The target was a luciferase-like domain-containing protein from Actinomycetes.

Target sequence: MPSVPVVVGDDVANCAELVRWYAALYVGGMGSREQNFYNQLATRMGYGDAAREVQDLYLAKRHRDAAAAVPLEFIDRTSLLGSKERIADKLREFADAGVTTLSVTLFVGDREDGVRTLRTVAEALDLAGVGK

Starting minibinder sequence: DDEDDEDEEEEKKYEKMKKLRKELKPEVKKILGPRALLLPMPYGLARFLARFSDDMYPLPNEIQFYLTEESYKKAEKEANN

Backbone model:
Amino acid sequence: MPSVPVVVGDDVANCAELVRWYAALYVGGMGSREQNFYNQLATRMGYGDAAREVQDLYLAKRHRDAAAAVPLEFIDRTSLLGSKERIADKLREFADAGVTTLSVTLFVGDREDGVRTLRTVAEALDLAGVGK
Amino acid sequence: DDEDDEDEEEEKKYEKMKKLRKELKPEVKKILGPRALLLPMPYGLARFLARFSDDMYPLPNEIQFYLTEESYKKAEKEANN
Repeated sequence: MPSVPVVVGDDVANCAELVRWYAALYVGGMGSREQNFYNQLATRMGYGDAAREVQDLYLAKRHRDAAAAVPLEFIDRTSLLGSKERIADKLREFADAGVTTLSVTLFVGDREDGVRTLRTVAEALDLAGVGK
Repeated sequence: DDEDDEDEEEEKKYEKMKKLRKELKPEVKKILGPRALLLPMPYGLARFLARFSDDMYPLPNEIQFYLTEESYKKAEKEANN
């Protein structure tokens, strides 16, 4: 499973836009057409038509079109996006699903944004009560 | 010529990404402490991702959170040793 992106912000849709390229890369560009685990995961989650389109576009070198084809709901279900409270809810969902460790990647533009994001995540972990 | 300019721009993005990663490493330890394990990002992956990033968003540092009490307590013990 790829590292889960983290984007803190007020609007989930805006947060998702920052990570669309990353989702498209993994769904469309990682592995072969027959053996792409991330594409197969998207299909099992119910996004099979979109996953196929993303992969077709990505393999045709149409990377921005592939990113646009990734459903917002899929990105949100596979990322930690939005407010501290929303991120905490998602962390509890992962823990309830049996995830013992979760690898994440910060999506930030500078050091101050990075520190702010780290503090928000720390607060979200406390709020979620995971690891206790 | 145009390709040379694009290569130079890509290298600038990678260097900014690398600098930001270096700056944030100690902040991860300060802020998250034992709740997270900082994983080194392989050099090739970091450079590859820089090709696709816009405006230096993303800077991936791979951080592993401990989501169960057992995994958290185990990591906390090891961090104190």

All structures and binding outcomes here were computed rather than measured, and experiments might disagree.

## Candidate 1: L49F+Q64K

With L49F+Q64K, predicted binding stayed about where it was. In the binder's second helix, Leu49 had touched target Trp21, and the larger Phe49 also reached Tyr22, Leu25 and Tyr26. On a binder strand, Lys64 lay against target Thr101, as Gln64 had. The wider aromatic contact brought no evident benefit, and the starting design remained the incumbent.

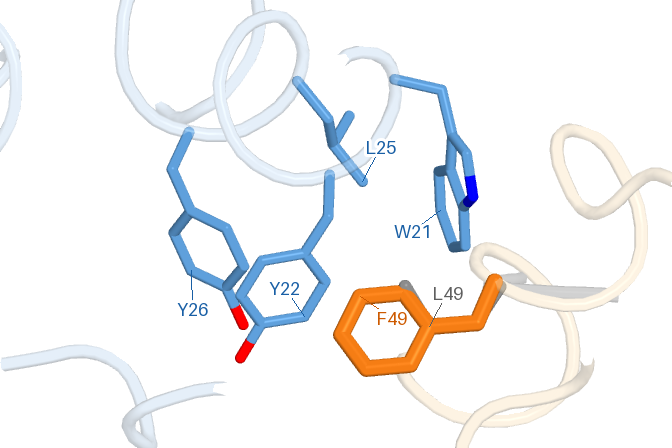
L49F beside target Trp21, Tyr22, Leu25 and Tyr26, with the old side chain gray, the new one orange and target residues blue. Each close-up shows one of several predicted models, with close polar atoms joined by dashes; a bond that most other predictions lack is treated as absent in the text.

## Candidate 2: I31W+L49V

Following I31W+L49V, the binder was predicted to hold the target about as tightly as the incumbent. Trp31, in the binder's first helix, met target Leu118 and Arg119 just as isoleucine had, and binder Val49 still reached target Trp21. Both positions seemed to accept hydrophobic side chains of different sizes. Neither swap was kept.

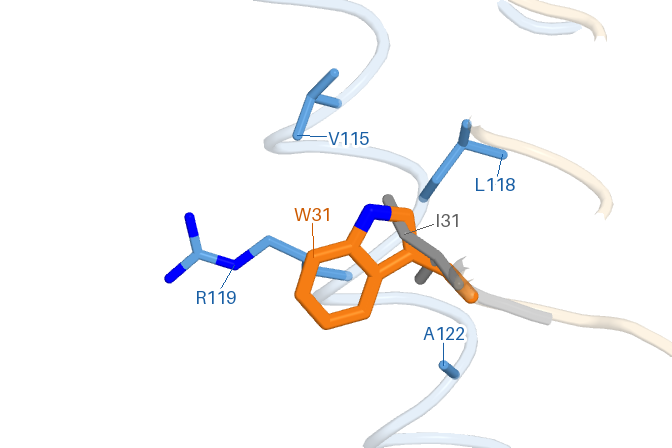
I31W with target Val115, Leu118, Arg119 and Ala122.

## Candidate 3: E23M+L32I

Compared with the incumbent, E23M+L32I produced roughly equivalent modelled binding. In the binder's first helix, Met23 preserved the contact with target Arg111, suggesting that an acid was unnecessary there. Binder Ile32 kept target Ala122 and added Leu118, a conservative change on a nonpolar surface. The incumbent stood.

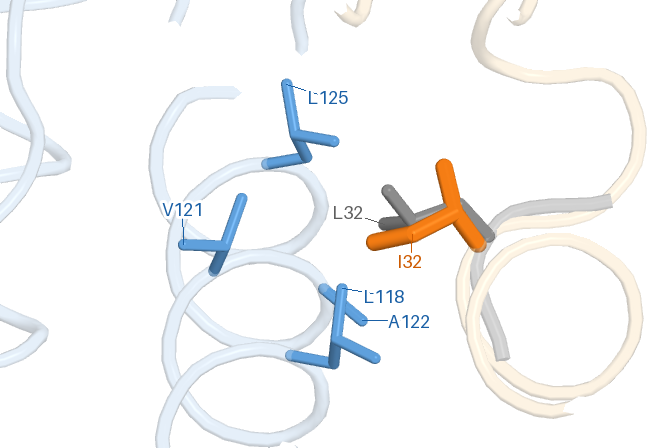
L32I with target Leu118, Val121, Ala122 and Leu125.

## Candidate 4: L32D+P58K+E69L

Versus the incumbent, the L32D+P58K+E69L variant was predicted to be a far weaker binder. Previously, binder Leu32 had rested on target Ala122, loop residue Pro58 on target Trp21 and Phe107, and third-helix Glu69 on target Lys132. The variant could not be placed reliably, so its contacts were unknown. Putting charges against nonpolar patches was a plausible cause, but no swap was isolated, and all were discarded.

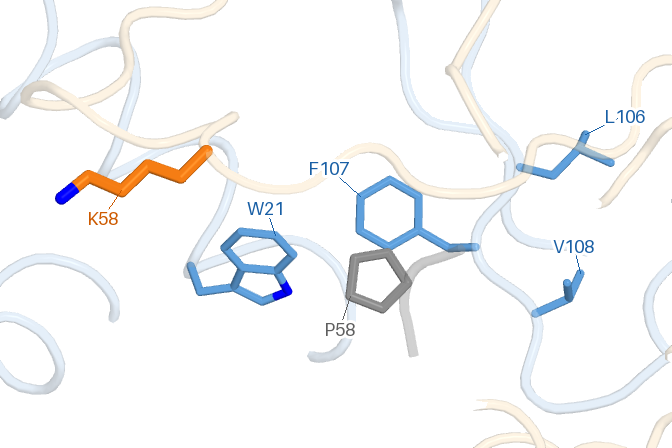
P58K overlaid on the earlier design's pose, with target Trp21, Leu106, Phe107 and Val108.

## Candidate 5: L24Y

Under L24Y, the predicted interface became far weaker. Leu24, in the binder's first helix, had nestled against target Arg111 and Gly114, whereas the tyrosine variant had no dependable binding geometry. A glycine lets a neighbouring helix approach closely, so the long, rigid ring probably lacked room. Leucine was retained.

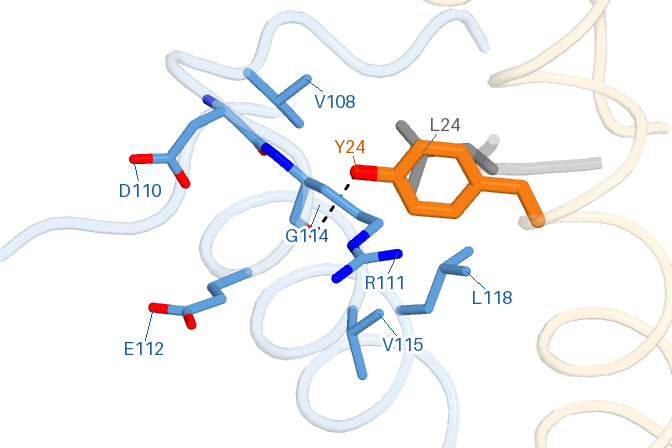
L24Y among target residues including Arg111, Gly114, Val115 and Leu118.

## Candidate 6: E27K+F48W

With E27K+F48W, computed binding held roughly steady. Reversing the charge at binder position 27, in the first helix, removed a salt bridge to target Arg111 but preserved contact with Val115. In the second helix, binder Trp48 kept target Leu25 and added Met30. Either the salt bridge mattered little or new contacts offset its loss. The pair was not adopted.

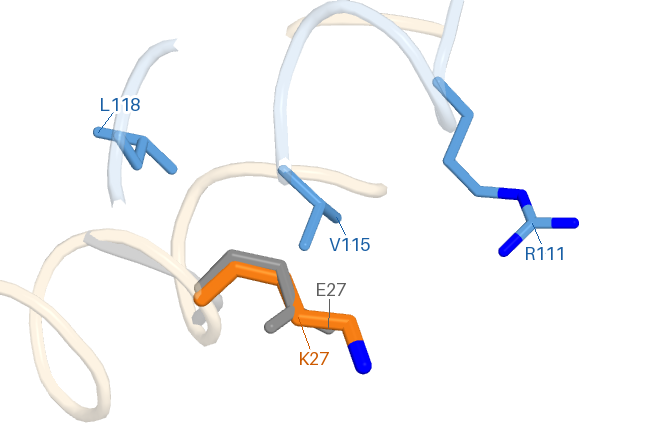
E27K with target Arg111, Val115 and Leu118.

## Candidate 7: L49Y+Y57R+F65R

Following L49Y+Y57R+F65R, the binder was expected to bind less tightly. In the incumbent, Leu49 touched target Trp21, loop residue Tyr57 grazed target Phe107 to Gly109, and strand residue Phe65 lay against target Val104, Val121 and Leu125. No trustworthy complex emerged for the variant. Arginine in the hydrophobic site of binder Phe65 was a likely liability, although the other swaps could have contributed. None was carried forward.

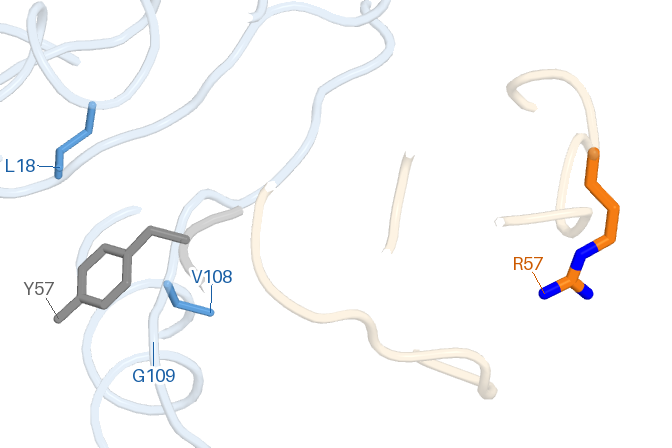
Y57R overlaid on the earlier design's pose, with target Leu18, Val108 and Gly109.

## Candidate 8: E27D+I63E

Relative to the incumbent, E27D+I63E produced far looser predicted binding. Binder Ile63 had paired its backbone with target Val104 and set its side chain against Leu106; the variant's placement was too uncertain to assign contacts. Since binder Glu27 had lost its salt bridge without evident harm in candidate 6, a carboxylate facing the nonpolar target strand seemed the likelier cause. Both swaps were dropped.

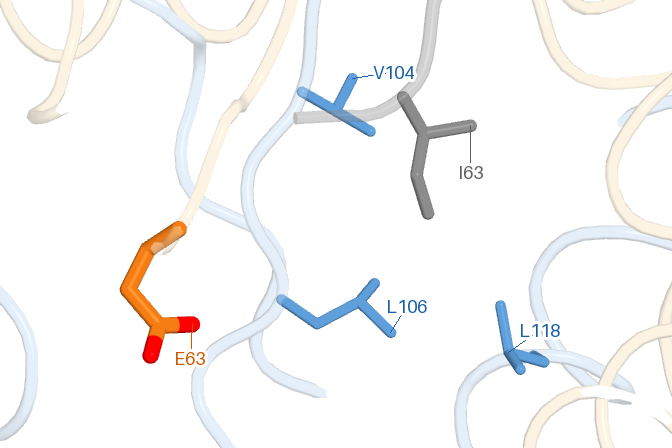
I63E overlaid on the earlier design's pose, with target Val104, Leu106 and Leu118.

## Candidate 9: Y57H+P58I+L67I

Against the incumbent, the Y57H+P58I+L67I variant was predicted to be about as good a binder. Among these binder loop residues, His57 gained a backbone hydrogen bond to target Val108, and Ile58 added target Thr105 to the proline's contacts. Binder Ile67 kept its backbone bond to target Thr100 but lost Phe94, Ala95 and Val130, perhaps because isoleucine branches nearer the backbone. Gains and losses may have cancelled, and the incumbent stayed.

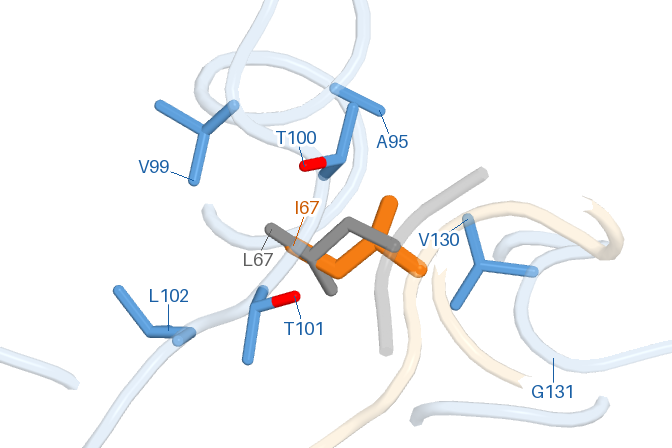
L67I with target Ala95, Val99, Thr100, Leu102, Val130 and their neighbours.

## Candidate 10: D54R

Under D54R, the modelled interface became neither appreciably stronger nor weaker. This binder loop position made no persistent target contact as aspartate or arginine, which probably explained why a charge reversal mattered so little. The swap was set aside.

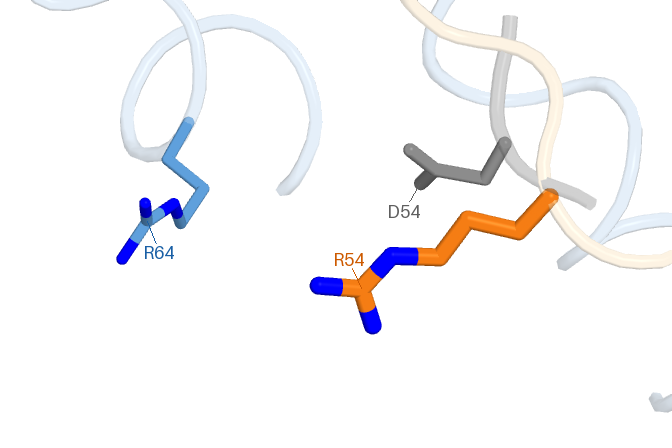
D54R with target Arg64.

## Candidate 11: Y57D+N61I

With Y57D+N61I, predicted binding went up. Both original residues had only brushed the target. Binder Asp57 now touched target Trp21, and strand residue Ile61 formed a backbone hydrogen bond with target Leu106. Binder Phe52 and Pro58 left target Trp21 and gained His63 and Val108, respectively. Isoleucine favors extended backbones and may have improved strand pairing, but neither swap was tested alone. This candidate became the incumbent.

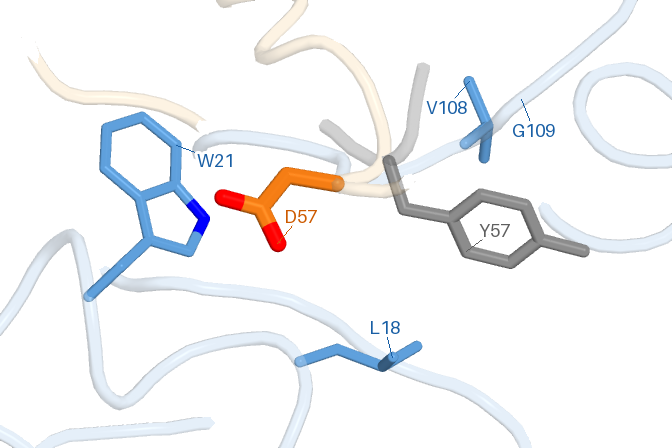
Y57D with target Leu18, Trp21, Val108 and Gly109.

## Candidate 12: S53M

Following S53M, the binder was predicted to grip the target more tightly. This binder loop position touched target Trp21 before and after, but methionine's long, flexible, nonpolar chain probably covered the indole ring better than serine could. Binder Phe52 also regained target Trp21, while binder Leu32 and Phe65 picked up target Val121 and Leu91, respectively. The swap joined the incumbent.

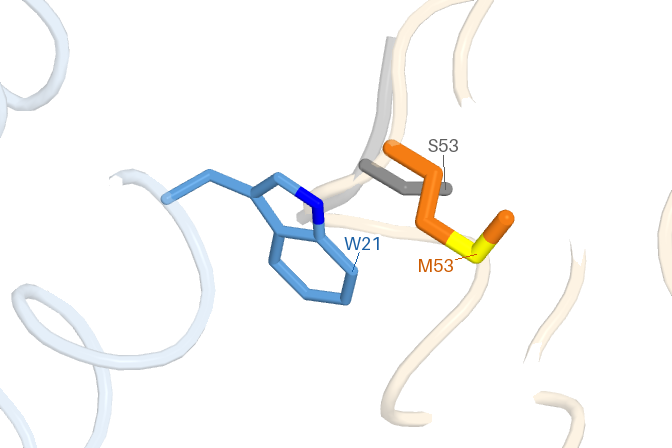
S53M with target Trp21.

## Candidate 13: L20W

Compared with the incumbent, L20W produced much looser computed binding. In the first helix, binder Trp20 kept the leucine's contacts with target Asp110 and Arg111 and added Val108. However, binder Glu23 and Leu24 lost target Arg111, and binder Pro58 lost target Leu18. The bulky ring may have wedged its neighbours away from the surface, and it was rejected.

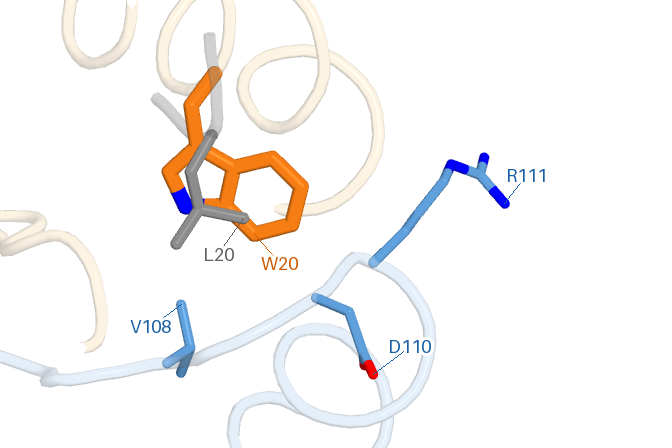
L20W with target Val108, Asp110 and Arg111.

## Candidate 14: E27M+Q64G+F65L

Versus the incumbent, the E27M+Q64G+F65L variant was expected to bind about equally well. Binder Met27 retained target Val115 without the salt bridge to Arg111, and binder Gly64 gave up the glutamine's hydrogen bond to target Ser103. Binder Leu65 lost target Leu91 but kept Val104, Val121 and the backbone bond to Leu102. Preserved strand pairing and nonpolar contact may have sufficed. The incumbent was unchanged.

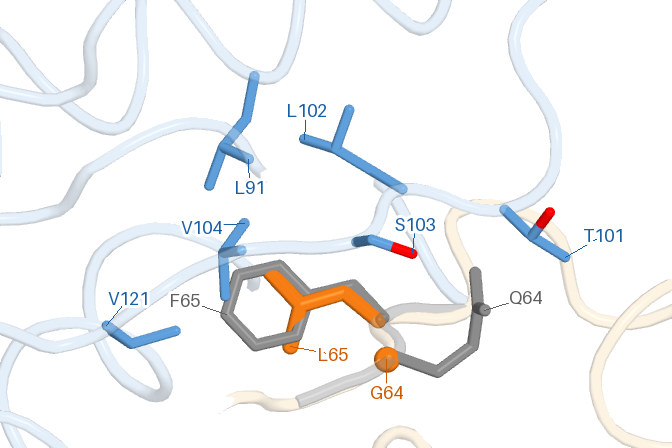
F65L and Q64G with target Leu91, Thr101 to Val104, and Val121.

## Candidate 15: L49H

Under L49H, the predicted interface remained about as strong. Binder Leu49 now only skimmed the target, whereas His49 touched target Trp21 and Tyr26 and hydrogen-bonded to the latter. As with phenylalanine earlier, added contact here brought no clear advantage; the new bond may merely have replaced one to water. Leucine stayed.

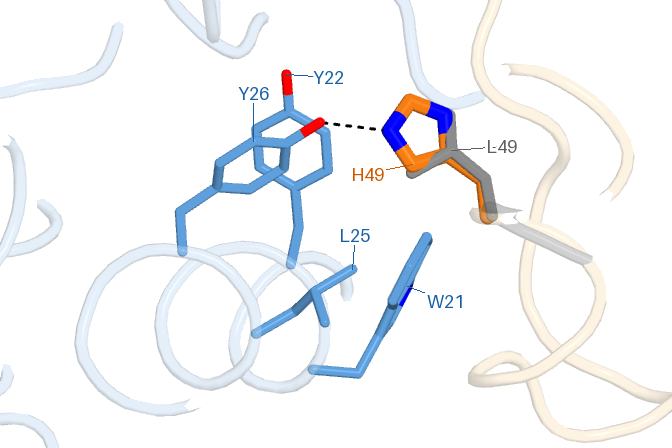
L49H with target Trp21, Tyr22, Leu25 and Tyr26.

## Candidate 16: E62L+Q64N+F65L

With E62L+Q64N+F65L, modelled binding rose. Along the binder strand, Leu62 remained as marginal to target Ser3, Val104 and Thr105 as glutamate had been. Binder Asn64 kept the hydrogen bond to target Ser103 and added Thr101, while binder Leu65 again lost target Leu91 and retained its other partners. F65L had also appeared in the neutral candidate 14, hinting that the accompanying swaps mattered, but the small contact changes did not clearly explain the gain. All three were carried forward.

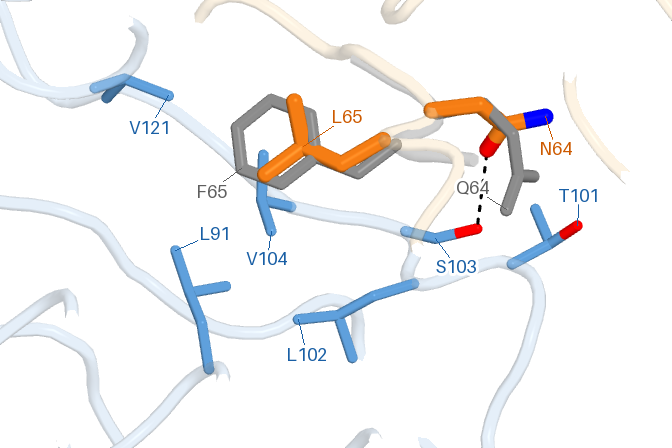
F65L and Q64N with target Leu91, Thr101 to Val104, and Val121.

## Candidate 17: F52A

Following F52A, the binder was predicted to hold the target less tightly. From the second helix, binder Phe52 had spanned target Trp21, Leu25, Tyr58 and His63, whereas alanine reached only Trp21. A methyl group apparently could not fill this largely aromatic site, and new contacts from binder Met53 and Met56 did not compensate. Phenylalanine was retained.

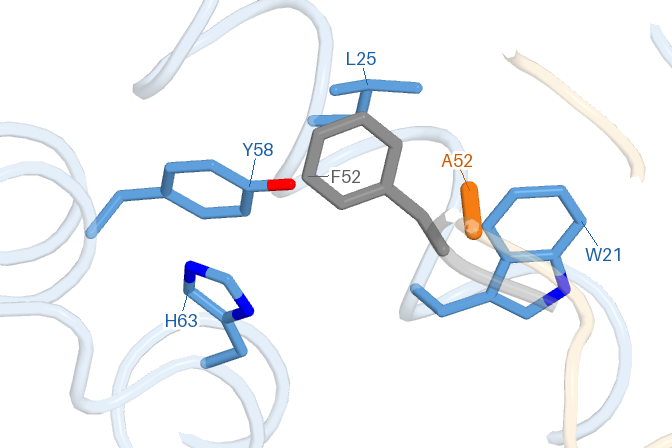
F52A with target Trp21, Leu25, Tyr58 and His63.

## Final design and target preferences

The best design was candidate 16, carrying S53M+Y57D+N61I+E62L+Q64N+F65L. It was predicted to bind far better than the starting design, with a confidently modelled interface.

Final sequence: DDEDDEDEEEEKKYEKMKKLRKELKPEVKKILGPRALLLPMPYGLARFLARFMDDMDPLPILINLYLTEESYKKAEKEANN

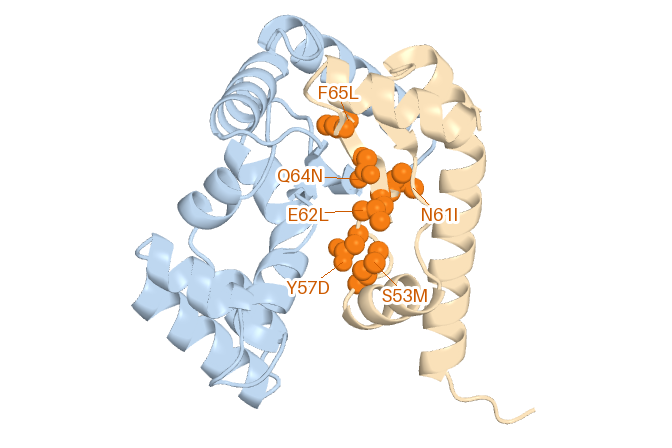
The final complex, with the target pale blue, the binder pale orange and side chains that differ from the start as orange spheres.

The predictions favored a binder whose backbone paired with the target from Thr100 to Val108, through binder Leu59, Ile61, Ile63, Leu65 and Leu67. Hydrophobic side chains suited binder positions 63, 65 and 67, while Asn64 offered a polar partner to target Ser103. Binder Asp57 with Ile61, and Leu62 with Asn64 and Leu65, were supported only as groups.

Around target Trp21, the predictions favored an aromatic ring at binder position 52 and methionine at 53, each supported by a single swap. Along the target helix from Arg111 to Asp126, they favored leucine-sized residues at binder positions 20 and 24 and nonpolar ones at 31 and 32, with binder Arg35 bridging to target Asp126. Binder positions 27, 49 and 54 tolerated varied chemistry without gain.

The changes to avoid, by these predictions, were large aromatics at binder positions 20 and 24 and truncation at 52. Charges at binder positions 32, 58, 63 and 65 also appeared unfavorable, although each was tested only alongside other swaps.